Substitutions in an antibody Fv directed at the DUF771 domain-containing protein of Mammaliicoccus sciuri

Target sequence, which may be one domain of the protein: MSQTIQATINIPPDYVLIKKVEHKQLVERQAIAMTMKEVCEEFQRDRTWVKKNVMDKPYFRRKIEKFSQFPEGKNGQYRFHRRKMLKFMDEYYEEIIERSEEN

Starting antibody: VH: EVQLVQSGAEVKKPGASVKVSCKASGYTITSGYMHWVRQAPGQGLEWIGYIKPSNGATTYRRKFQGRVTMTADTSTSTVYMELSSLRSEDTAVYYCARGRRKSAPFDYWGQGTLVTVSS VL: DVQVTQSPSSLSASVGDRVTITCRSSQSLINEIDDNLLSWYLHKPGKAPQLLIYEGAYRESGVPDRFSGSGSGTDFTLTISSLQPEDFATYYCQQSLSTPRTFGQGTKVEIK

The site is mostly helical and has two sides of opposite charge. The heavy chain faces an acidic stretch that includes target Glu91, Glu94, Glu95, Glu98 and Glu102. The light chain faces a basic region formed by target Arg62, Lys63, Lys66, Lys84 and Lys87, together with the aromatic Tyr59, Phe67, Phe88 and Tyr92.

Antibody residues are labelled heavy or light, and residues without either label belong to the target. Numbering runs sequentially along each chain and follows no antibody scheme. All structures and binding outcomes here are computed, and none is measured. Each mutant is made from and compared with the baseline, the best design up to that point.

The first mutant combines heavy R100W with light Y54Q. Heavy Arg100, in CDR-H3, forms salt bridges with Glu95, Glu98 and Glu102 while lying against the like-charged Arg99. Light Tyr54, in the framework, rests on Tyr59 and Arg62 and hydrogen bonds to the latter. The mutant scores below the baseline. The tryptophan lies against Glu95 and Glu98 but cannot pair with their charges, the glutamine only grazes the target, and heavy Arg98 and heavy Arg101 lose their salt bridges to Glu98 and Glu91, respectively. Lost charge pairing and lost aromatic packing could both contribute.

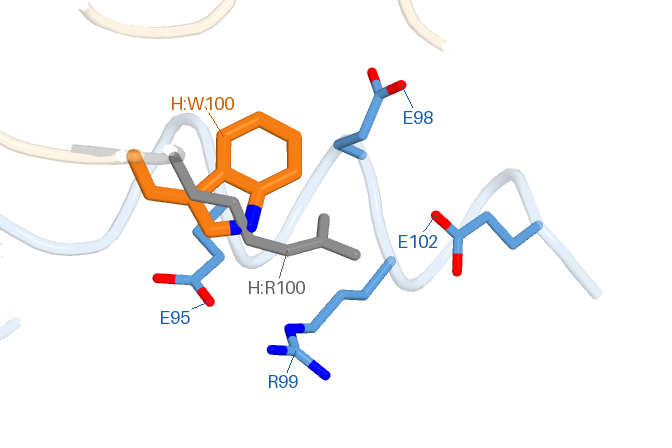
Heavy R100W is shown with the old side chain in gray, the new one in orange, and target Glu95, Glu98, Arg99 and Glu102 in blue. Dashes in these pictures mark polar contacts in a single prediction; a bond that most other predictions lack is treated as absent in the text.

Light Y58V replaces a CDR-L2 tyrosine that leans on Arg62. It is predicted to be harmless but brings no gain, and the baseline stays. Valine keeps the contact with Arg62, which suggests that a ring is not required here. Hydrogen bonds from heavy Ser103 to Glu91 and from light Asp35 to Tyr92 disappear without evident cost.

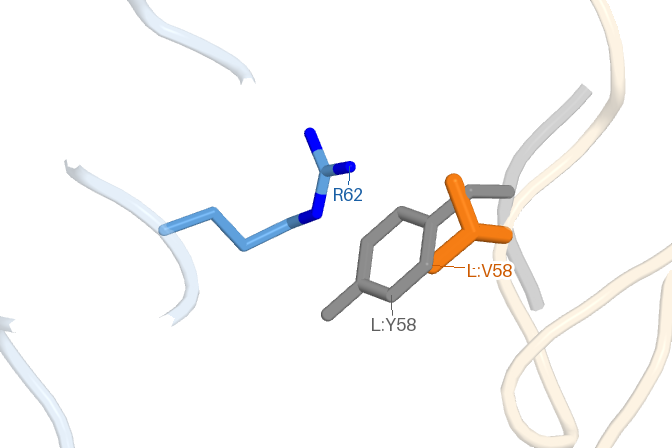
Light Y58V is shown beside target Arg62.

Light I33D alters a CDR-L1 isoleucine that sits among Phe67, Phe88, Tyr92, Lys84 and Lys87. The result is a large predicted loss. Aspartate makes a salt bridge with Lys87 and a backbone hydrogen bond with Lys66, but gives up the packing and brings its charge close to Glu91. The salt bridge from heavy Lys52 to Glu94 also goes. Despite the surrounding lysines, this aromatic patch appears to prefer a nonpolar partner.

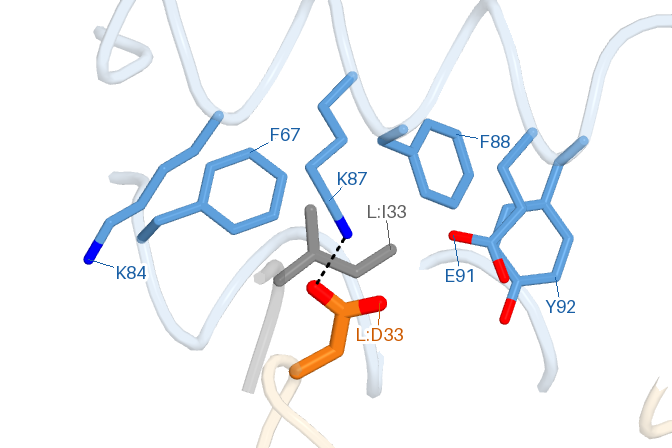
Light I33D is shown among target Phe67, Lys84, Lys87, Phe88, Glu91 and Tyr92.

Heavy S31Y changes a CDR-H1 serine that touches Glu98. This mutant is superior by the score and becomes the baseline. The tyrosine lies across Glu94, Ile97 and Glu98 and hydrogen bonds to Glu101, while the adjacent heavy Gly32 gains a backbone hydrogen bond to Glu94. The likely benefit is reach, since the ring covers successive turns of the helix and still offers a hydroxyl at its tip.

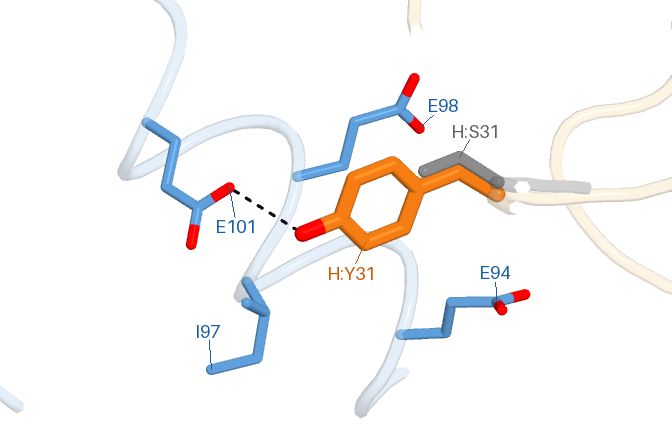
Heavy S31Y is shown with target Glu94, Ile97, Glu98 and Glu101.

Light Y54F removes the hydroxyl from the framework tyrosine, which in this baseline rests on Tyr59 and hydrogen bonds to Arg62. The mutant scores level with the baseline and is not retained. Phenylalanine stays against Tyr59 without the hydrogen bond, so the hydroxyl seems to add little.

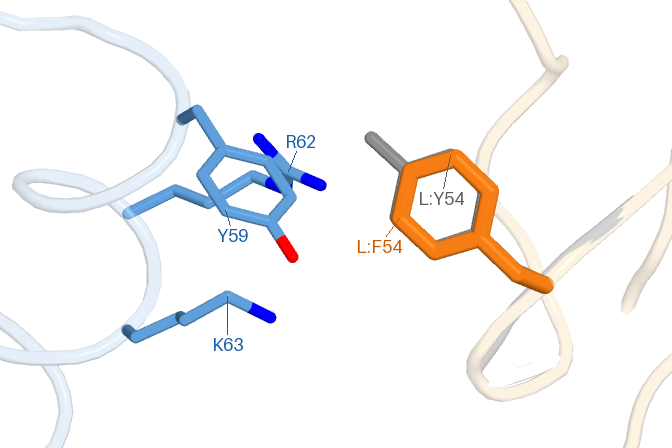
Light Y54F is shown near target Tyr59, Arg62 and Lys63.

Heavy T28Y is paired with light Y58H. The CDR-H1 threonine has no stable contact with the target, and the light-chain tyrosine leans on Arg62. The pair is predicted to be neutral, and neither substitution is kept. Heavy Tyr28 also fails to engage the target, while light His58 both touches and hydrogen bonds to Arg62. As with valine, light position 58 looks tolerant.

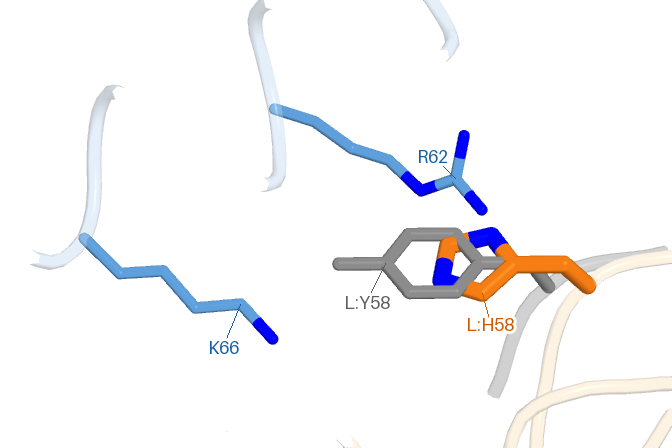
Light Y58H is shown with target Arg62 and Lys66.

The next mutant carries heavy Y31S and light N31S. Heavy Tyr31 contacts Glu94, Ile97, Glu98 and Glu101, whereas light Asn31, in CDR-L1, only brushes Glu91. Together they give a predicted loss. The restored heavy serine scarcely reaches Glu98, heavy Gly32 loses its bond to Glu94, and the light serine makes no lasting contact. Nearby, light Glu32 and light Ile33 lose packing with Lys87 and Phe67, respectively. Undoing the earlier gain probably explains much of this, although the light substitution may contribute.

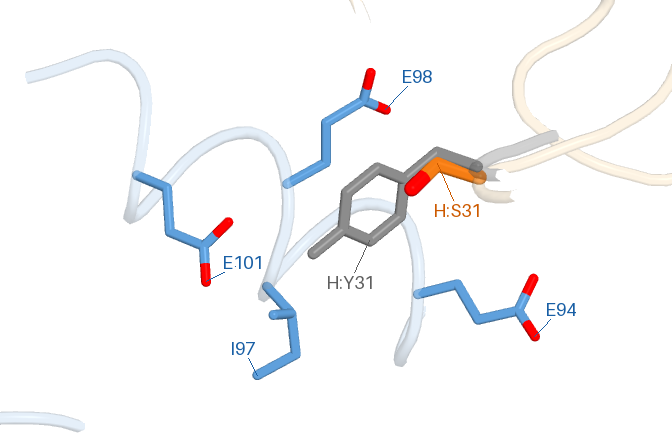
Heavy Y31S is shown facing target Glu94, Ile97, Glu98 and Glu101.

Heavy Y31P with light Y54F changes both the tyrosine on the acidic helix and the one beside Tyr59 and Arg62. The combination is inferior by the score. Proline touches only Glu98, and the bonds from heavy Gly32 to Glu94, heavy Arg98 to Glu98 and heavy Arg100 to Glu95 are lost. The phenylalanine lies against Tyr59 and Arg62. Because light Y54F alone is neutral, proline is the likely cause, perhaps through its short reach and constrained backbone.

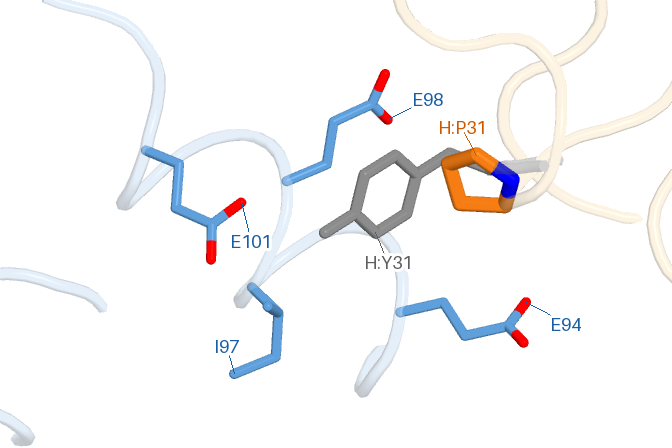
Heavy Y31P is shown alongside target Glu94, Ile97, Glu98 and Glu101.

Heavy R98G replaces a CDR-H3 arginine that forms a salt bridge with Glu98. It scores far below the baseline. Glycine makes no stable contact, and the effect extends to CDR-H1, where heavy Tyr31 comes away from Glu94 and Ile97 and heavy Gly32 loses its hydrogen bond. The arginine may both pair with the target and help hold the neighboring loop in position.

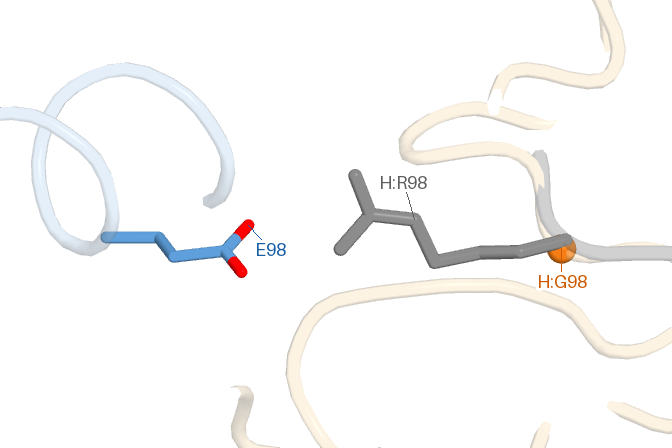
Heavy R98G is shown opposite target Glu98.

Heavy R101M alters another CDR-H3 arginine, which pairs with Glu91 and Glu95, hydrogen bonds to Tyr92 and sits near the like-charged Lys63. The substitution is predicted to be strongly harmful. Methionine preserves the packing against Tyr92 and Glu95 but none of the polar bonds, and heavy Tyr31 and heavy Gly32 lose their hold on Glu94. The charged tip of the arginine seems to be worth more than any relief of repulsion from Lys63.

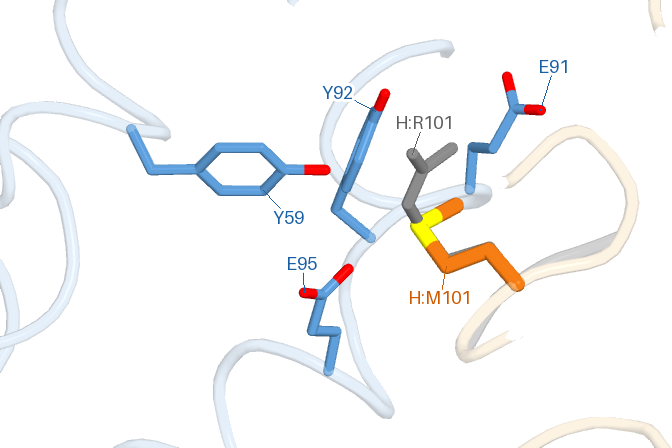
Heavy R101M is shown with target Tyr59, Glu91, Tyr92 and Glu95.

Heavy Y31W and heavy R100F together replace the tyrosine that spans Glu94 to Glu101 and the arginine that bridges Glu95, Glu98 and Glu102. A large predicted loss follows. Tryptophan covers Glu94 and Ile97 without the bond to Glu101, phenylalanine lies on Glu94, Glu95 and Glu98, and heavy Arg98 loses its salt bridge. The two effects cannot be separated, but as in the first mutant, an uncharged ring may be a poor replacement for arginine among glutamates.

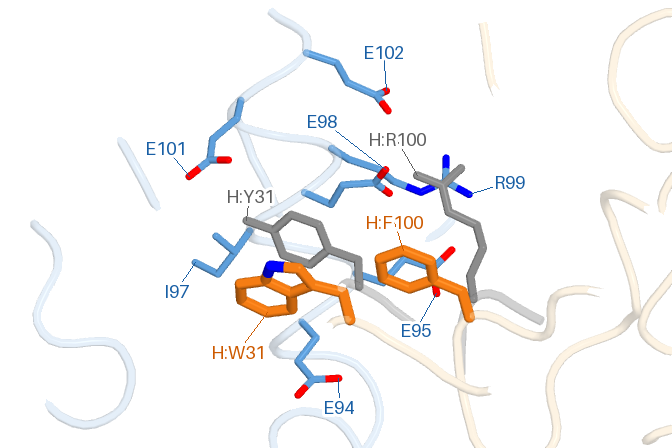
Heavy R100F and heavy Y31W are shown with target Glu94, Glu95, Ile97, Glu98, Arg99, Glu101 and Glu102.

Heavy T30Y with heavy Y31R changes adjacent CDR-H1 residues, a threonine that skims Glu94 and the tyrosine lying along the helix. The mutant scores below the baseline. Heavy Tyr30 finds no stable contact. Heavy Arg31 touches Glu98 and forms a salt bridge with Glu101, but the packing against Glu94 and Ile97 goes, as does the heavy Gly32 hydrogen bond. A complementary charge apparently does not make up for these, although the change at heavy position 30 may share the cost.

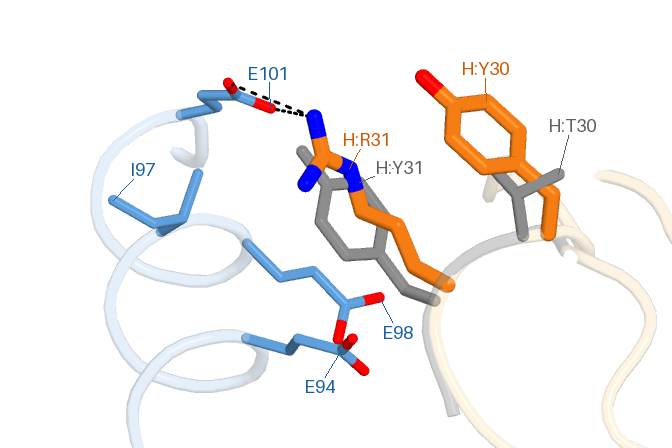
Heavy Y31R and heavy T30Y are shown near target Glu94, Ile97, Glu98 and Glu101.

Heavy Y31K replaces the same tyrosine and is combined with light D35V, at a CDR-L1 aspartate that pairs with Lys66 and hydrogen bonds to Tyr92. This mutant is far inferior by the score. The lysine touches only Glu98, and heavy Gly32 again loses its bond. The valine rests against Lys63 and makes neither of the aspartate's polar bonds. Weakened contacts on both sides of the site may account for the size of the predicted loss.

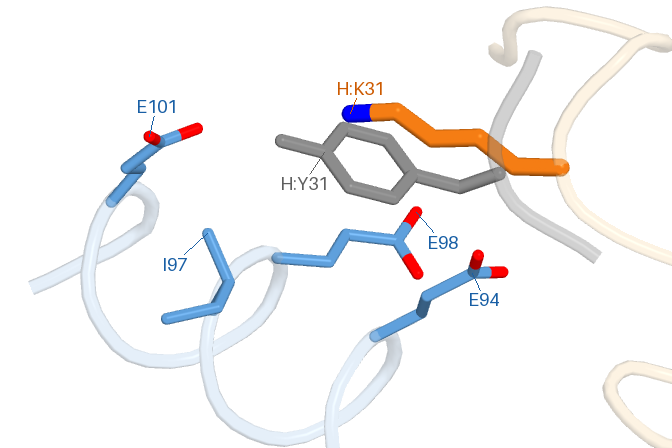
Heavy Y31K is shown beside target Glu94, Ile97, Glu98 and Glu101.

Heavy F106L and heavy D107E change two CDR-H3 residues, neither in stable contact with the target. The pair is predicted to be helpful, and both join heavy S31Y in the new baseline. The leucine still has no stable contact, the glutamate just grazes Arg99, and heavy Arg100 loses its salt bridge to Glu95. These contacts do not explain the gain. An effect on loop shape is possible, and neither substitution can be credited alone.

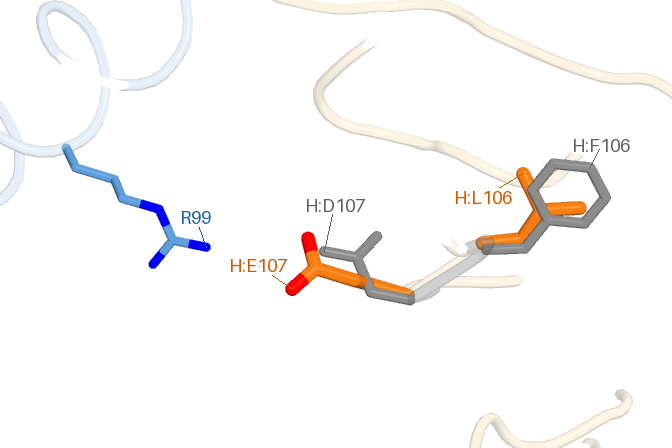
Heavy D107E and heavy F106L are shown with target Arg99.

Heavy G32T adds a side chain to the CDR-H1 glycine whose backbone hydrogen bonds to Glu94. It scores far below the baseline. Threonine loses that bond and only brushes Glu98, and the hydrogen bonds from heavy Tyr31 to Glu101 and heavy Ser103 to Glu91 also vanish. Glycine probably allows a close approach or a backbone shape that a branched residue cannot.

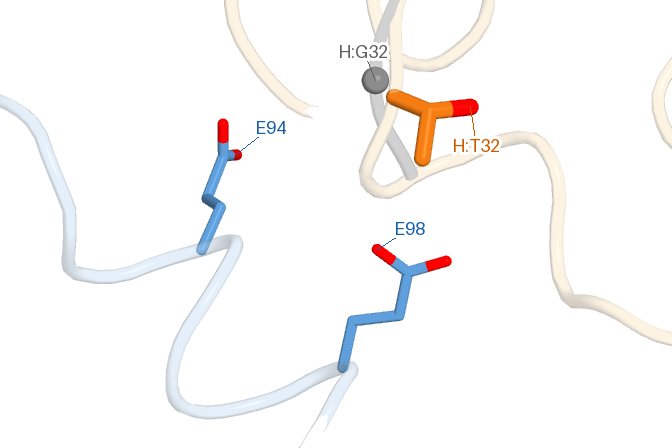
Heavy G32T is shown near target Glu94 and Glu98.

Light D34G replaces a CDR-L1 aspartate that pairs with Lys84, touches Lys66 and makes a backbone hydrogen bond to it. The prediction is essentially unchanged, and the baseline stays. Glycine keeps the backbone bond, light Asp35 gains a salt bridge to Lys63, and light Ile33 loses contact with Tyr92. The bridge to Lys84 seems dispensable, or is offset by the new one.

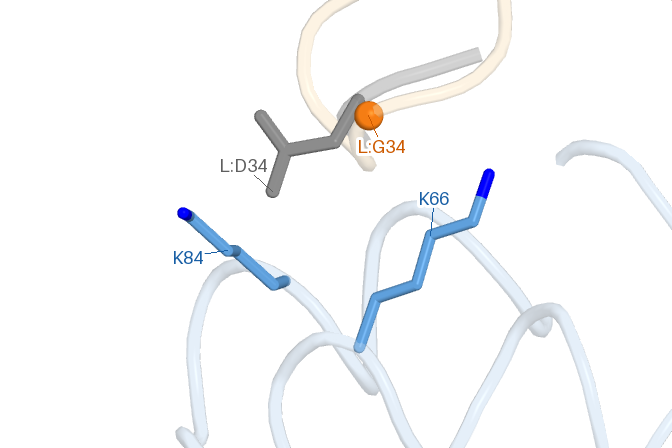
Light D34G is shown with target Lys66 and Lys84.

The best design overall carries heavy S31Y, heavy F106L and heavy D107E with an unchanged light chain. It scores far above the starting antibody, and its interface is predicted with confidence.

Final antibody: VH: EVQLVQSGAEVKKPGASVKVSCKASGYTITYGYMHWVRQAPGQGLEWIGYIKPSNGATTYRRKFQGRVTMTADTSTSTVYMELSSLRSEDTAVYYCARGRRKSAPLEYWGQGTLVTVSS VL: DVQVTQSPSSLSASVGDRVTITCRSSQSLINEIDDNLLSWYLHKPGKAPQLLIYEGAYRESGVPDRFSGSGSGTDFTLTISSLQPEDFATYYCQQSLSTPRTFGQGTKVEIK

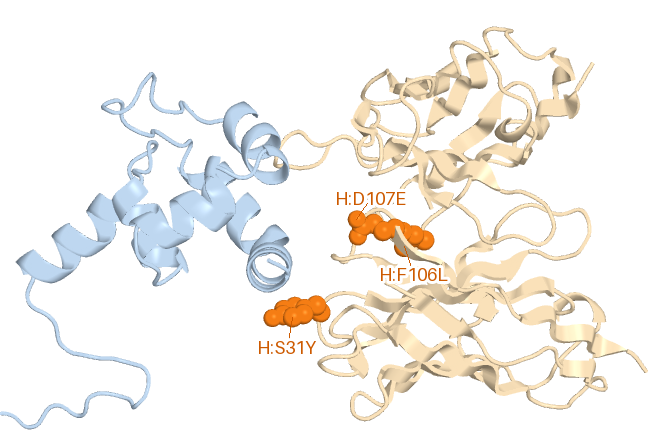
The whole final complex is shown with the target in pale blue, the antibody in pale orange and the side chains that differ from the start as orange spheres.

The predictions favor a binder that meets the acidic helix with positive charge, particularly arginine at heavy positions 98 and 101 and probably at heavy 100, with heavy Lys52 also pairing with Glu94. They favor tyrosine at heavy 31, lying along the helix and reaching Glu101, followed by glycine at heavy 32. Leucine and glutamate at heavy 106 and 107 are favored as a pair, for reasons the contacts leave open. On the basic side, the favored design places nonpolar light Ile33 against the aromatic patch, with light Glu32, light Asp35 and light Glu55 facing target lysines, although these acidic residues are not tested singly. Light position 58, the hydroxyl of light Tyr54 and the side chain of light Asp34 appear to leave room for change. The predictions argue against trading the CDR-H3 arginines for uncharged residues, replacing heavy Tyr31, putting a branched side chain at heavy 32 or placing a negative charge at light 33.